# Fitting a minibinder to a Bacroidota phosphoesterase

A protein surface made of strands and loops poses a mixed chemical problem: backbone groups need hydrogen-bond partners, nonpolar side chains favor burial, and charges are costly to take out of water. This site on a phosphoesterase from Bacroidota presents all three to an 81-residue minibinder. All structures and binding outcomes here are computed, and none is backed by experiment.

Target: MKKIGLLSDTHNWWDEKFAKYFSDCDEIWHAGDIGSMELALKFEALGKPFRAVYGNIDDSRVRAAYPETLRFTLEGVDVFMIHIGGSPGRYERKVQSILLMNPPKLFITGHSHILKVIFDKKINGLFINPGAAGKYGIHKVRTLLKFNLSEGNISDLDVIELHDES

Starting binder: MKLKFEKVIMDNGVEAVEILPYDENGKKYKRIDFYVYEKDADEEPELSDEELYKLLKESLQILGAKVSEEEFEKAFKELLQ

The two are predicted to dock like this:
């Protein structure tokens, strides 16, 4: 069993709570729009496997260090991660053939900043957008996700809402 | 744990079943939108009751929601009404 910490769209905003809430995770996954190589190195320094894709705002240093897409199997779960992938009913054209011909069990995107967790019958898999972890104005809720992977299954998905400290 | 299923139309016109588990205090525990067939490209039938039953059970496992068989059956029958 592996416990995963998932976030996206940090936009160069580091929060010490990322390390705190992910301290019990076995891996940390970032679905893009990291914001800088300096912020990516903060995740790397946590001493856990860090899987990341770049997003549309990421500069050449981040794009050189992380791929556009990741496809991998962990604990028997086939995972596909891309920053701009759309959502159920409106998947981006660049991923449509992959999802049709080789559907993953877990499809992860970012970009929209909208938290969504949807089981998509057309791919027989779980779609996740973790929302945005970075700061985007006074009243925007920031989110992190945690879940378990074990023996081909996804379980115990938890949403952590981050609020600005007063 | 109490459980409700609701049919919803998402903002892109996709029909889905929402899973609404509640703790014993009546607060939402977690939810997952369950995607049901899109009708705009192909004329596919709605999921059979048996297919929907299995998918909703699987979705509860993803959420880690421990729901009695009695509560699940009640919620599922209400969804089909």

Each mutant is built on and compared with the reference, the best design so far, and its swaps are kept only if it becomes the new reference. Swaps are always in the binder, and residues numbered above 81 belong to the target.

## Y35E

Q: What happens when Y35E puts an acid in the binder's third strand?

A: Computed binding falls sharply. Y35 shares a backbone hydrogen bond with target F119, whereas the mutant cannot be placed reliably. Glutamate has the same backbone groups, so the cause may be its charge or its weaker preference for strands.

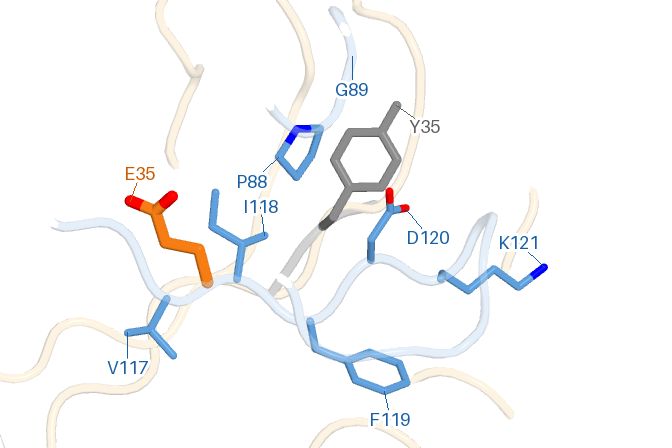
Y35E overlaid on the earlier pose near target V117, I118 and F119, with the old side chain gray, the new one orange and target residues blue. Dashes in these pictures mark polar contacts in a single prediction; the discussion ignores those that don't recur across predictions.

## D33A

Q: How does trimming a loop aspartate with D33A work out?

A: It is predicted to be very damaging. D33 only grazes target V117, yet the mutant has no convincing bound arrangement. That faint contact does not explain the loss.

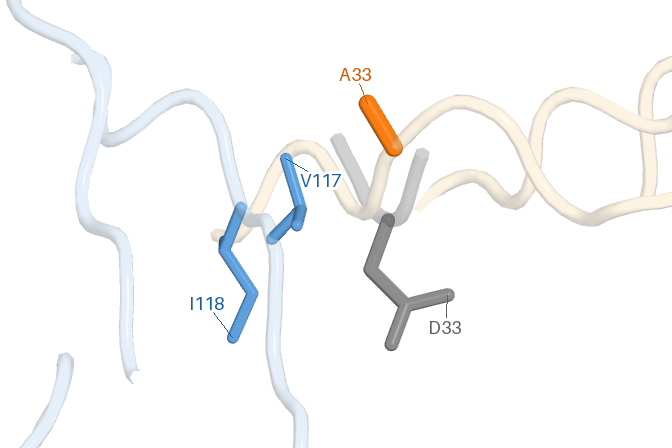
D33A overlaid on the earlier pose, beside target V117 and I118.

## I62R

Q: What does I62R do in the binder's first helix?

A: It is predicted to impair binding severely. I62 rests against target L126 and I154 and forms backbone hydrogen bonds with D156 and L157. With arginine the binder's placement is uncertain, plausibly because a long, charged chain suits this nonpolar patch poorly.

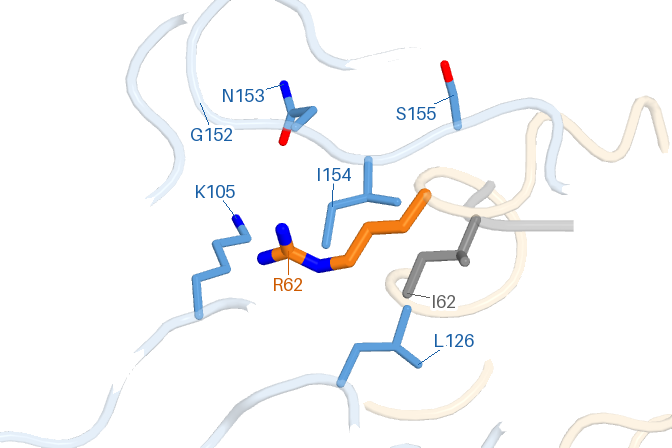
I62R overlaid on the earlier pose, near target K105, L126 and I154.

## E38I

Q: How does the third strand respond to E38I?

A: Computed binding goes up, and this mutant becomes the reference. E38 brushes target K122, while I38 has no lasting target contact; elsewhere, binder I32 gains packing with D158. The benefit may be indirect, since isoleucine favors strands.

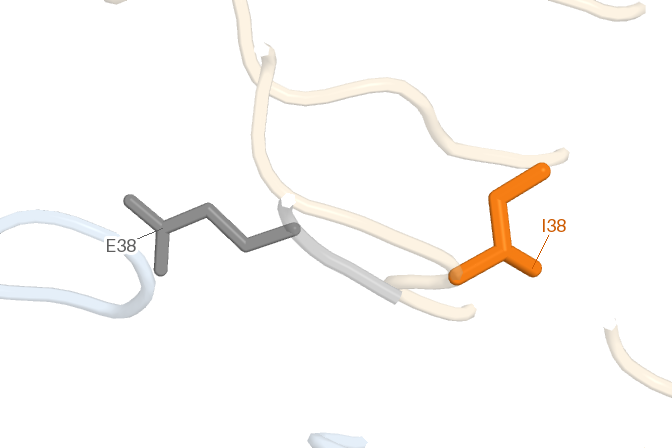
E38I with the old binder overlaid on the new pose and no target residue close enough to draw.

## L47M and L55T

Q: What comes of replacing two leucines through L47M and L55T?

A: The pair is predicted to improve binding and is carried forward. Loop position 47 still lies against target K121, and helix position 55 against F119. These unchanged partners neither explain the gain nor show which swap supplies it.

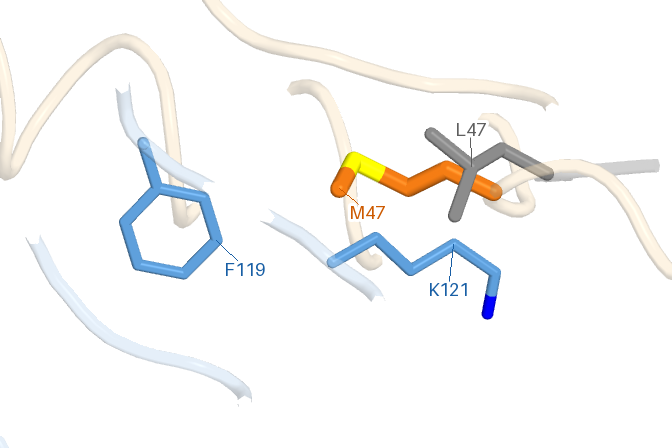
L47M beside target F119 and K121.

## Y35D and I62V

Q: Where does a mutant with Y35D and I62V stand?

A: It scores below the reference. D35 keeps the backbone bonds to target V117 and F119, and V62 keeps isoleucine's partners, including L126, I154 and L157. Aspartate's poor fit to strands or valine's smaller volume could be responsible.

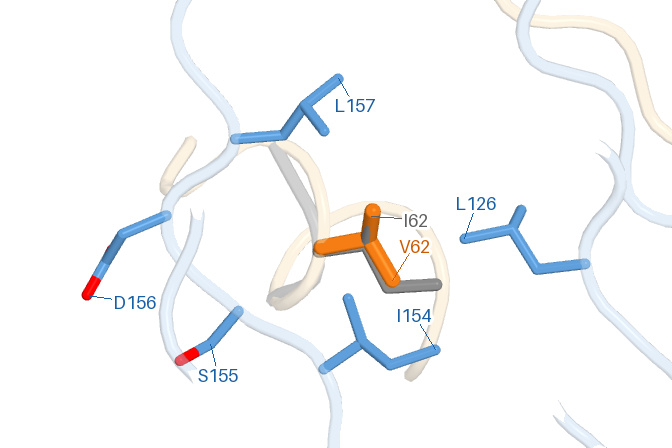
I62V among target L126, I154 and L157.

## Y37I and G64Y

Q: What follows from Y37I in the strand and G64Y in a loop?

A: Predicted binding is reduced. I37 retains packing with target P88 and I118 and the backbone bond to F119, adding D120. Y64 leans on D156, which glycine hardly reaches. However, binder D40 loses contact with K122, and binder Q61 its backbone bond to D156.

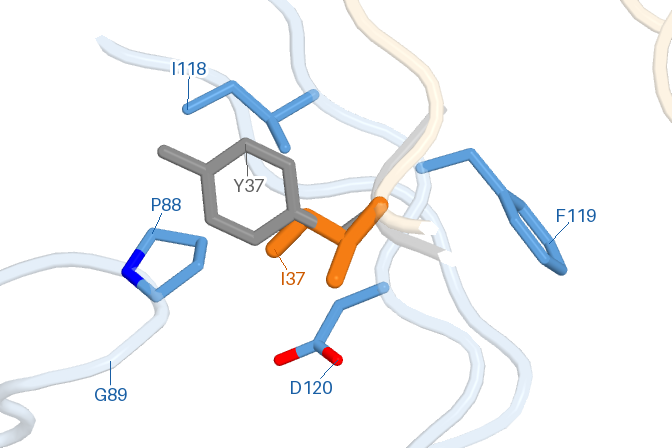
Y37I near target P88, I118 and D120.

## Y37I

Q: And what does Y37I do alone?

A: It is predicted to be tolerated, with binding about level, so the reference stays. Isoleucine again keeps tyrosine's partners and adds target D120. The ring appears dispensable, which points to G64Y as the liability in the preceding pair.

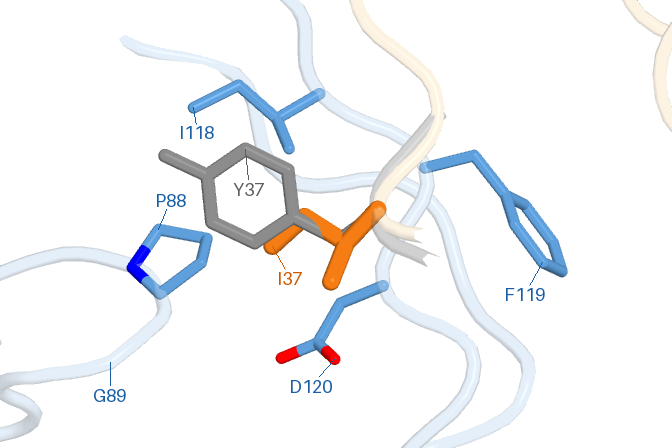
Y37I alone, beside target P88, I118, F119 and D120.

## Y35E on the current reference

Q: How does Y35E fare in this background?

A: It scores far below the reference. E35 preserves the backbone bonds to target V117 and F119 and gains packing with I118, but binder Y37 loses I118, and binder I32 and I62 both lose L157. The swap seems to disturb the surrounding fit.

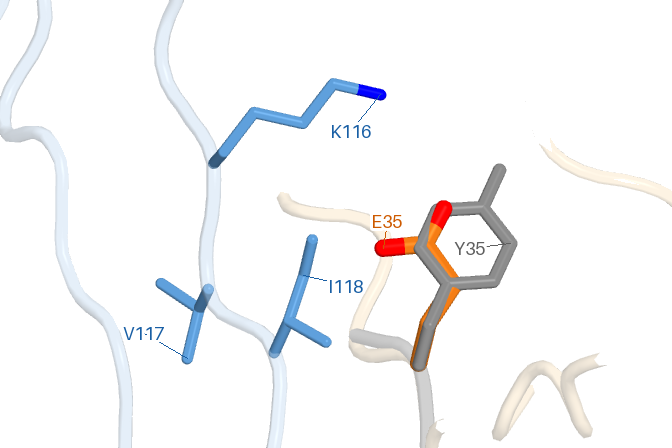
Y35E next to target K116, V117 and I118.

## N12R and L63K

Q: What is the effect of adding positive charge with N12R and L63K?

A: Computed binding drops steeply. N12 skims target P88 and G89, and L63 skims D156 and L157, while the mutant has no dependable placement. Repulsion from target R90 or a disturbed binder helix is possible, but neither swap is isolated.

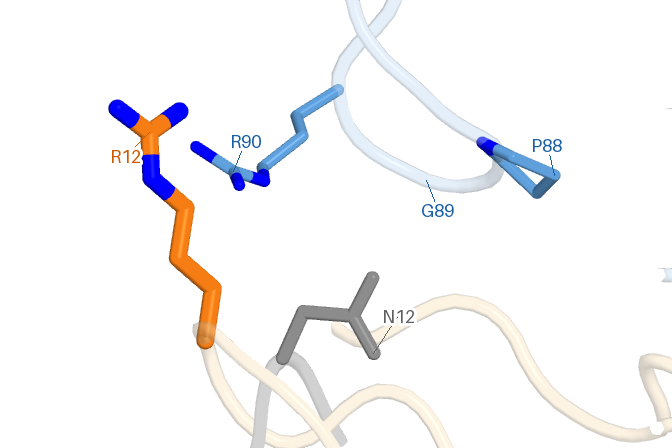
N12R near target P88, G89 and R90.

## Y37I, E46K and Q61E

Q: What if Y37I comes with E46K and Q61E?

A: Predicted binding is essentially unchanged, and the reference stands. I37 again adds target D120, K46 gives up a faint contact with K121, and E61 keeps the backbone bond to D156. New salt bridges, from binder D11 to R90 and binder D42 to K122, bring no net gain.

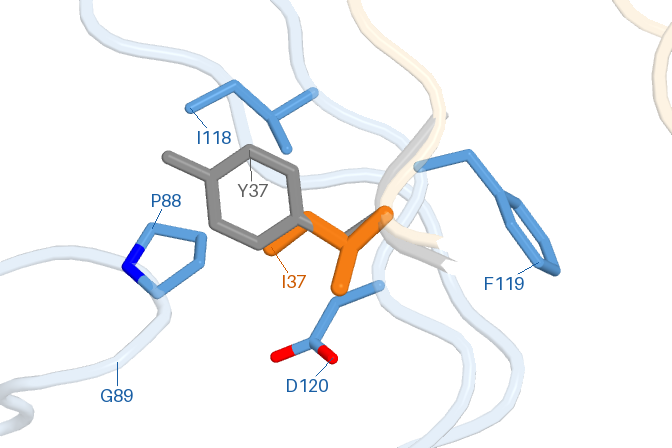
Y37I with target P88, I118 and D120.

## I32N

Q: How does the polar loop swap I32N turn out?

A: It is predicted to be highly damaging. I32 nestles against target V117, L157, D158 and V159, whereas asparagine holds no steady contact. An amide is probably a poor substitute for hydrocarbon on this largely nonpolar surface.

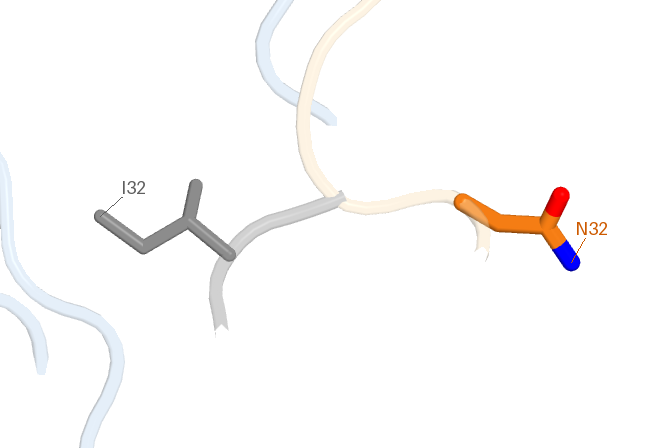
I32N with the old binder overlaid on the new pose and no target residue near enough to show.

## K30E, E43Y and I62L

Q: What do K30E, E43Y and I62L do together?

A: They are predicted to impair binding greatly. In the reference, K30 bonds to the target L157 backbone and lies against D158, E43 grazes K122, and I62 covers its nonpolar patch. The mutant cannot be positioned with confidence. An acid near D158 or leucine's different branching may contribute.

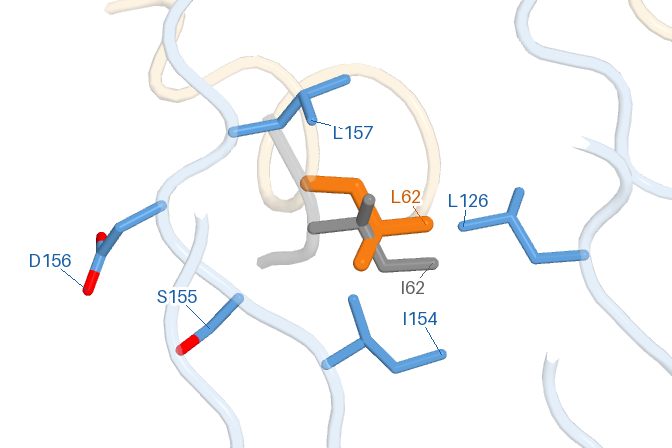
I62L beside target L126, I154 and L157.

## D33T, E51D and L63E

Q: How does the combination of D33T, E51D and L63E compare?

A: It scores far below the reference. Position 33 still only brushes target V117, D51 engages K121 more fully, and E63 stays marginal at L157 while leaving D156. These modest shifts leave the large drop unexplained.

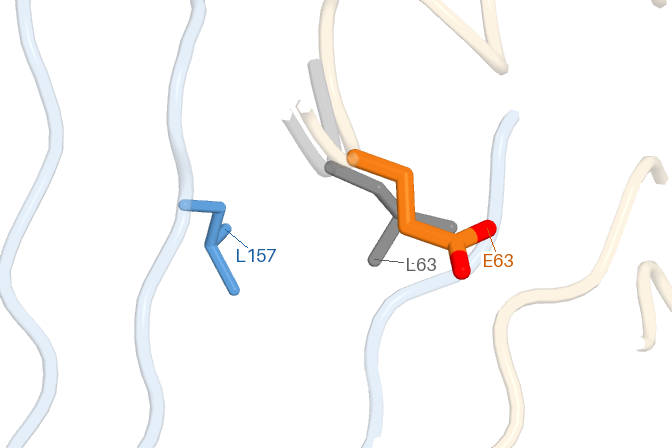
L63E near target L157.

## N12I, F34M and P45D

Q: What results from N12I, F34M and P45D?

A: The trio is predicted to be advantageous and enters the reference. I12 settles against target G89, which asparagine only skims. M34 keeps V117 but releases L126, and position 45 remains peripheral at K121. Binder R31 gains packing with E161, and binder Y37 a backbone bond to K121. Longer strand pairing may help, though no single swap can be credited.

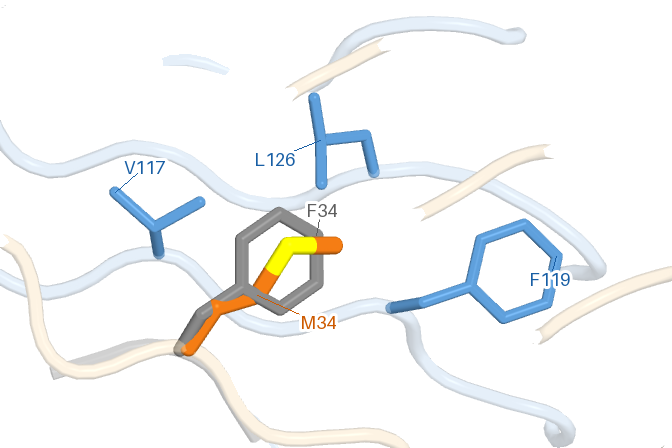
F34M among target V117, F119 and L126.

## D33I and Q61Y

Q: What happens with the more hydrophobic pair D33I and Q61Y?

A: Predicted binding is greatly reduced. I33, like aspartate, scarcely meets target V117, while Y61 trades the backbone bond to D156 for packing with S155. Binder Y37 loses its bond to K121, and binder E58 its salt bridge to K105. Either swap could be the cause.

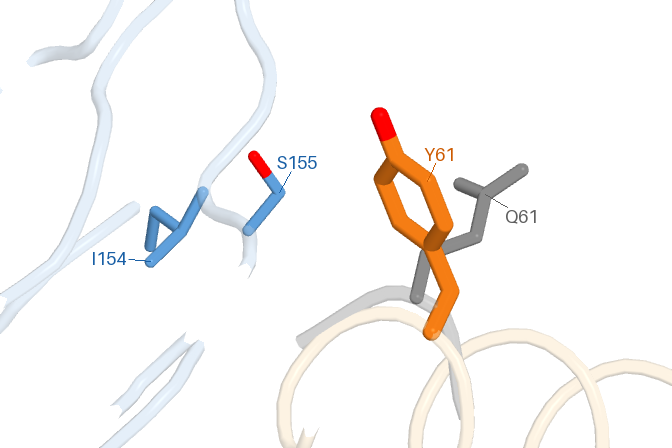
Q61Y beside target I154 and S155.

## I38W and I62Y

Q: How do two aromatic swaps, I38W and I62Y, perform?

A: Computed binding goes down a long way. W38 loses a slight contact with target K121. Y62 keeps its backbone bonds, but its packing shifts from L157 to F119, and binder Y37 loses its bond to K121. The ring at 62 may seat the binder differently.

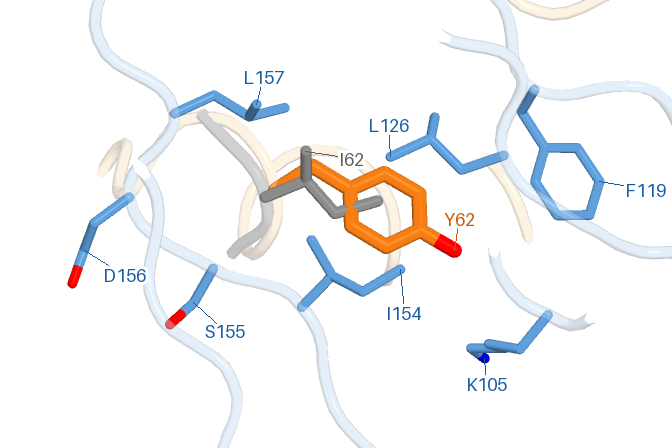
I62Y near target F119, L126, I154 and L157.

## I32V, Q61Y and I62W

Q: What is the outcome of I32V with Q61Y and I62W?

A: The set is predicted to be strongly damaging. V32 exchanges target L157 for L115, Y61 keeps the D156 backbone bond, and W62 packs against F119 in place of L157. Binder Y37 again loses its K121 bond. Poorer coverage of L157 is one plausible cause.

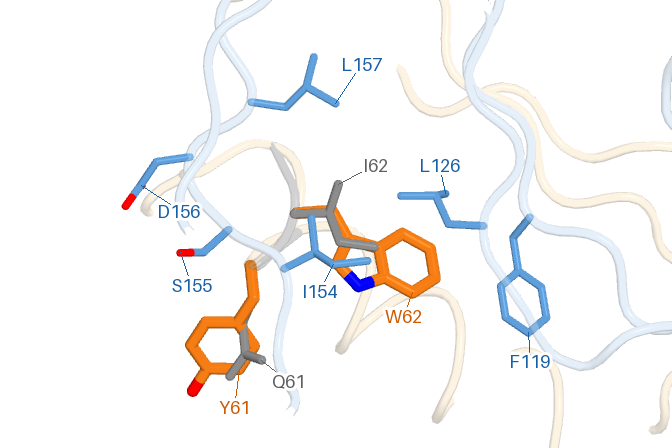
I62W and Q61Y near target F119, L126, D156 and L157.

## What the target asks of a binder

The best design carries N12I, F34M, E38I, P45D, L47M and L55T. It scores far above the start, and its interface is predicted with confidence.

Final binder: MKLKFEKVIMDIGVEAVEILPYDENGKKYKRIDMYVYIKDADEEDEMSDEELYKTLKESLQILGAKVSEEEFEKAFKELLQ

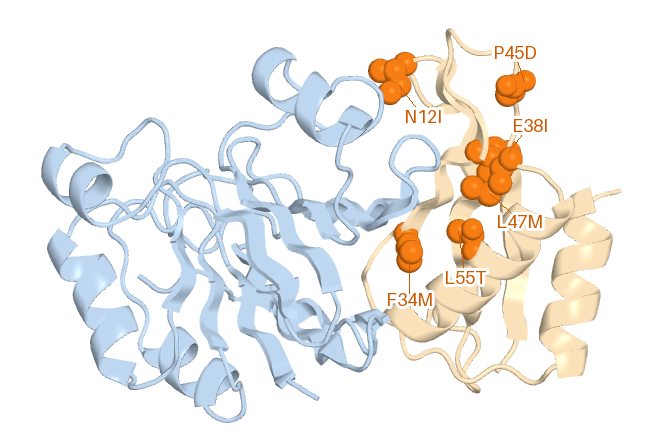
The final complex, with the target pale blue, the binder pale orange and side chains that differ from the start as orange spheres.

The predictions favor a binder strand that pairs with target V117, F119 and K121 through the backbone of positions 35 and 37. Tyrosine is preferred to an acid at 35, while 37 accepts tyrosine or isoleucine.

They also favor isoleucine at 32, against target V117, L157 and V159, and at 62, against L126, I154 and L157. In the best design, binder M34 adds packing with V117, I12 with G89, and V36, M47 and T55 with F119. Binder K30 and Q61 bond to the backbone of L157 and D156, respectively, and salt bridges join binder R31, D40 and E58 to target E161, K122 and K105.

The clearest things to avoid are glutamate at 35, asparagine at 32, alanine at 33 and arginine at 62, and probably tyrosine at 64. Every other replacement tried at 33 or 62 also belongs to a lower-scoring mutant, though always alongside other swaps, so keeping D33 and I62 is the choice the predictions best support.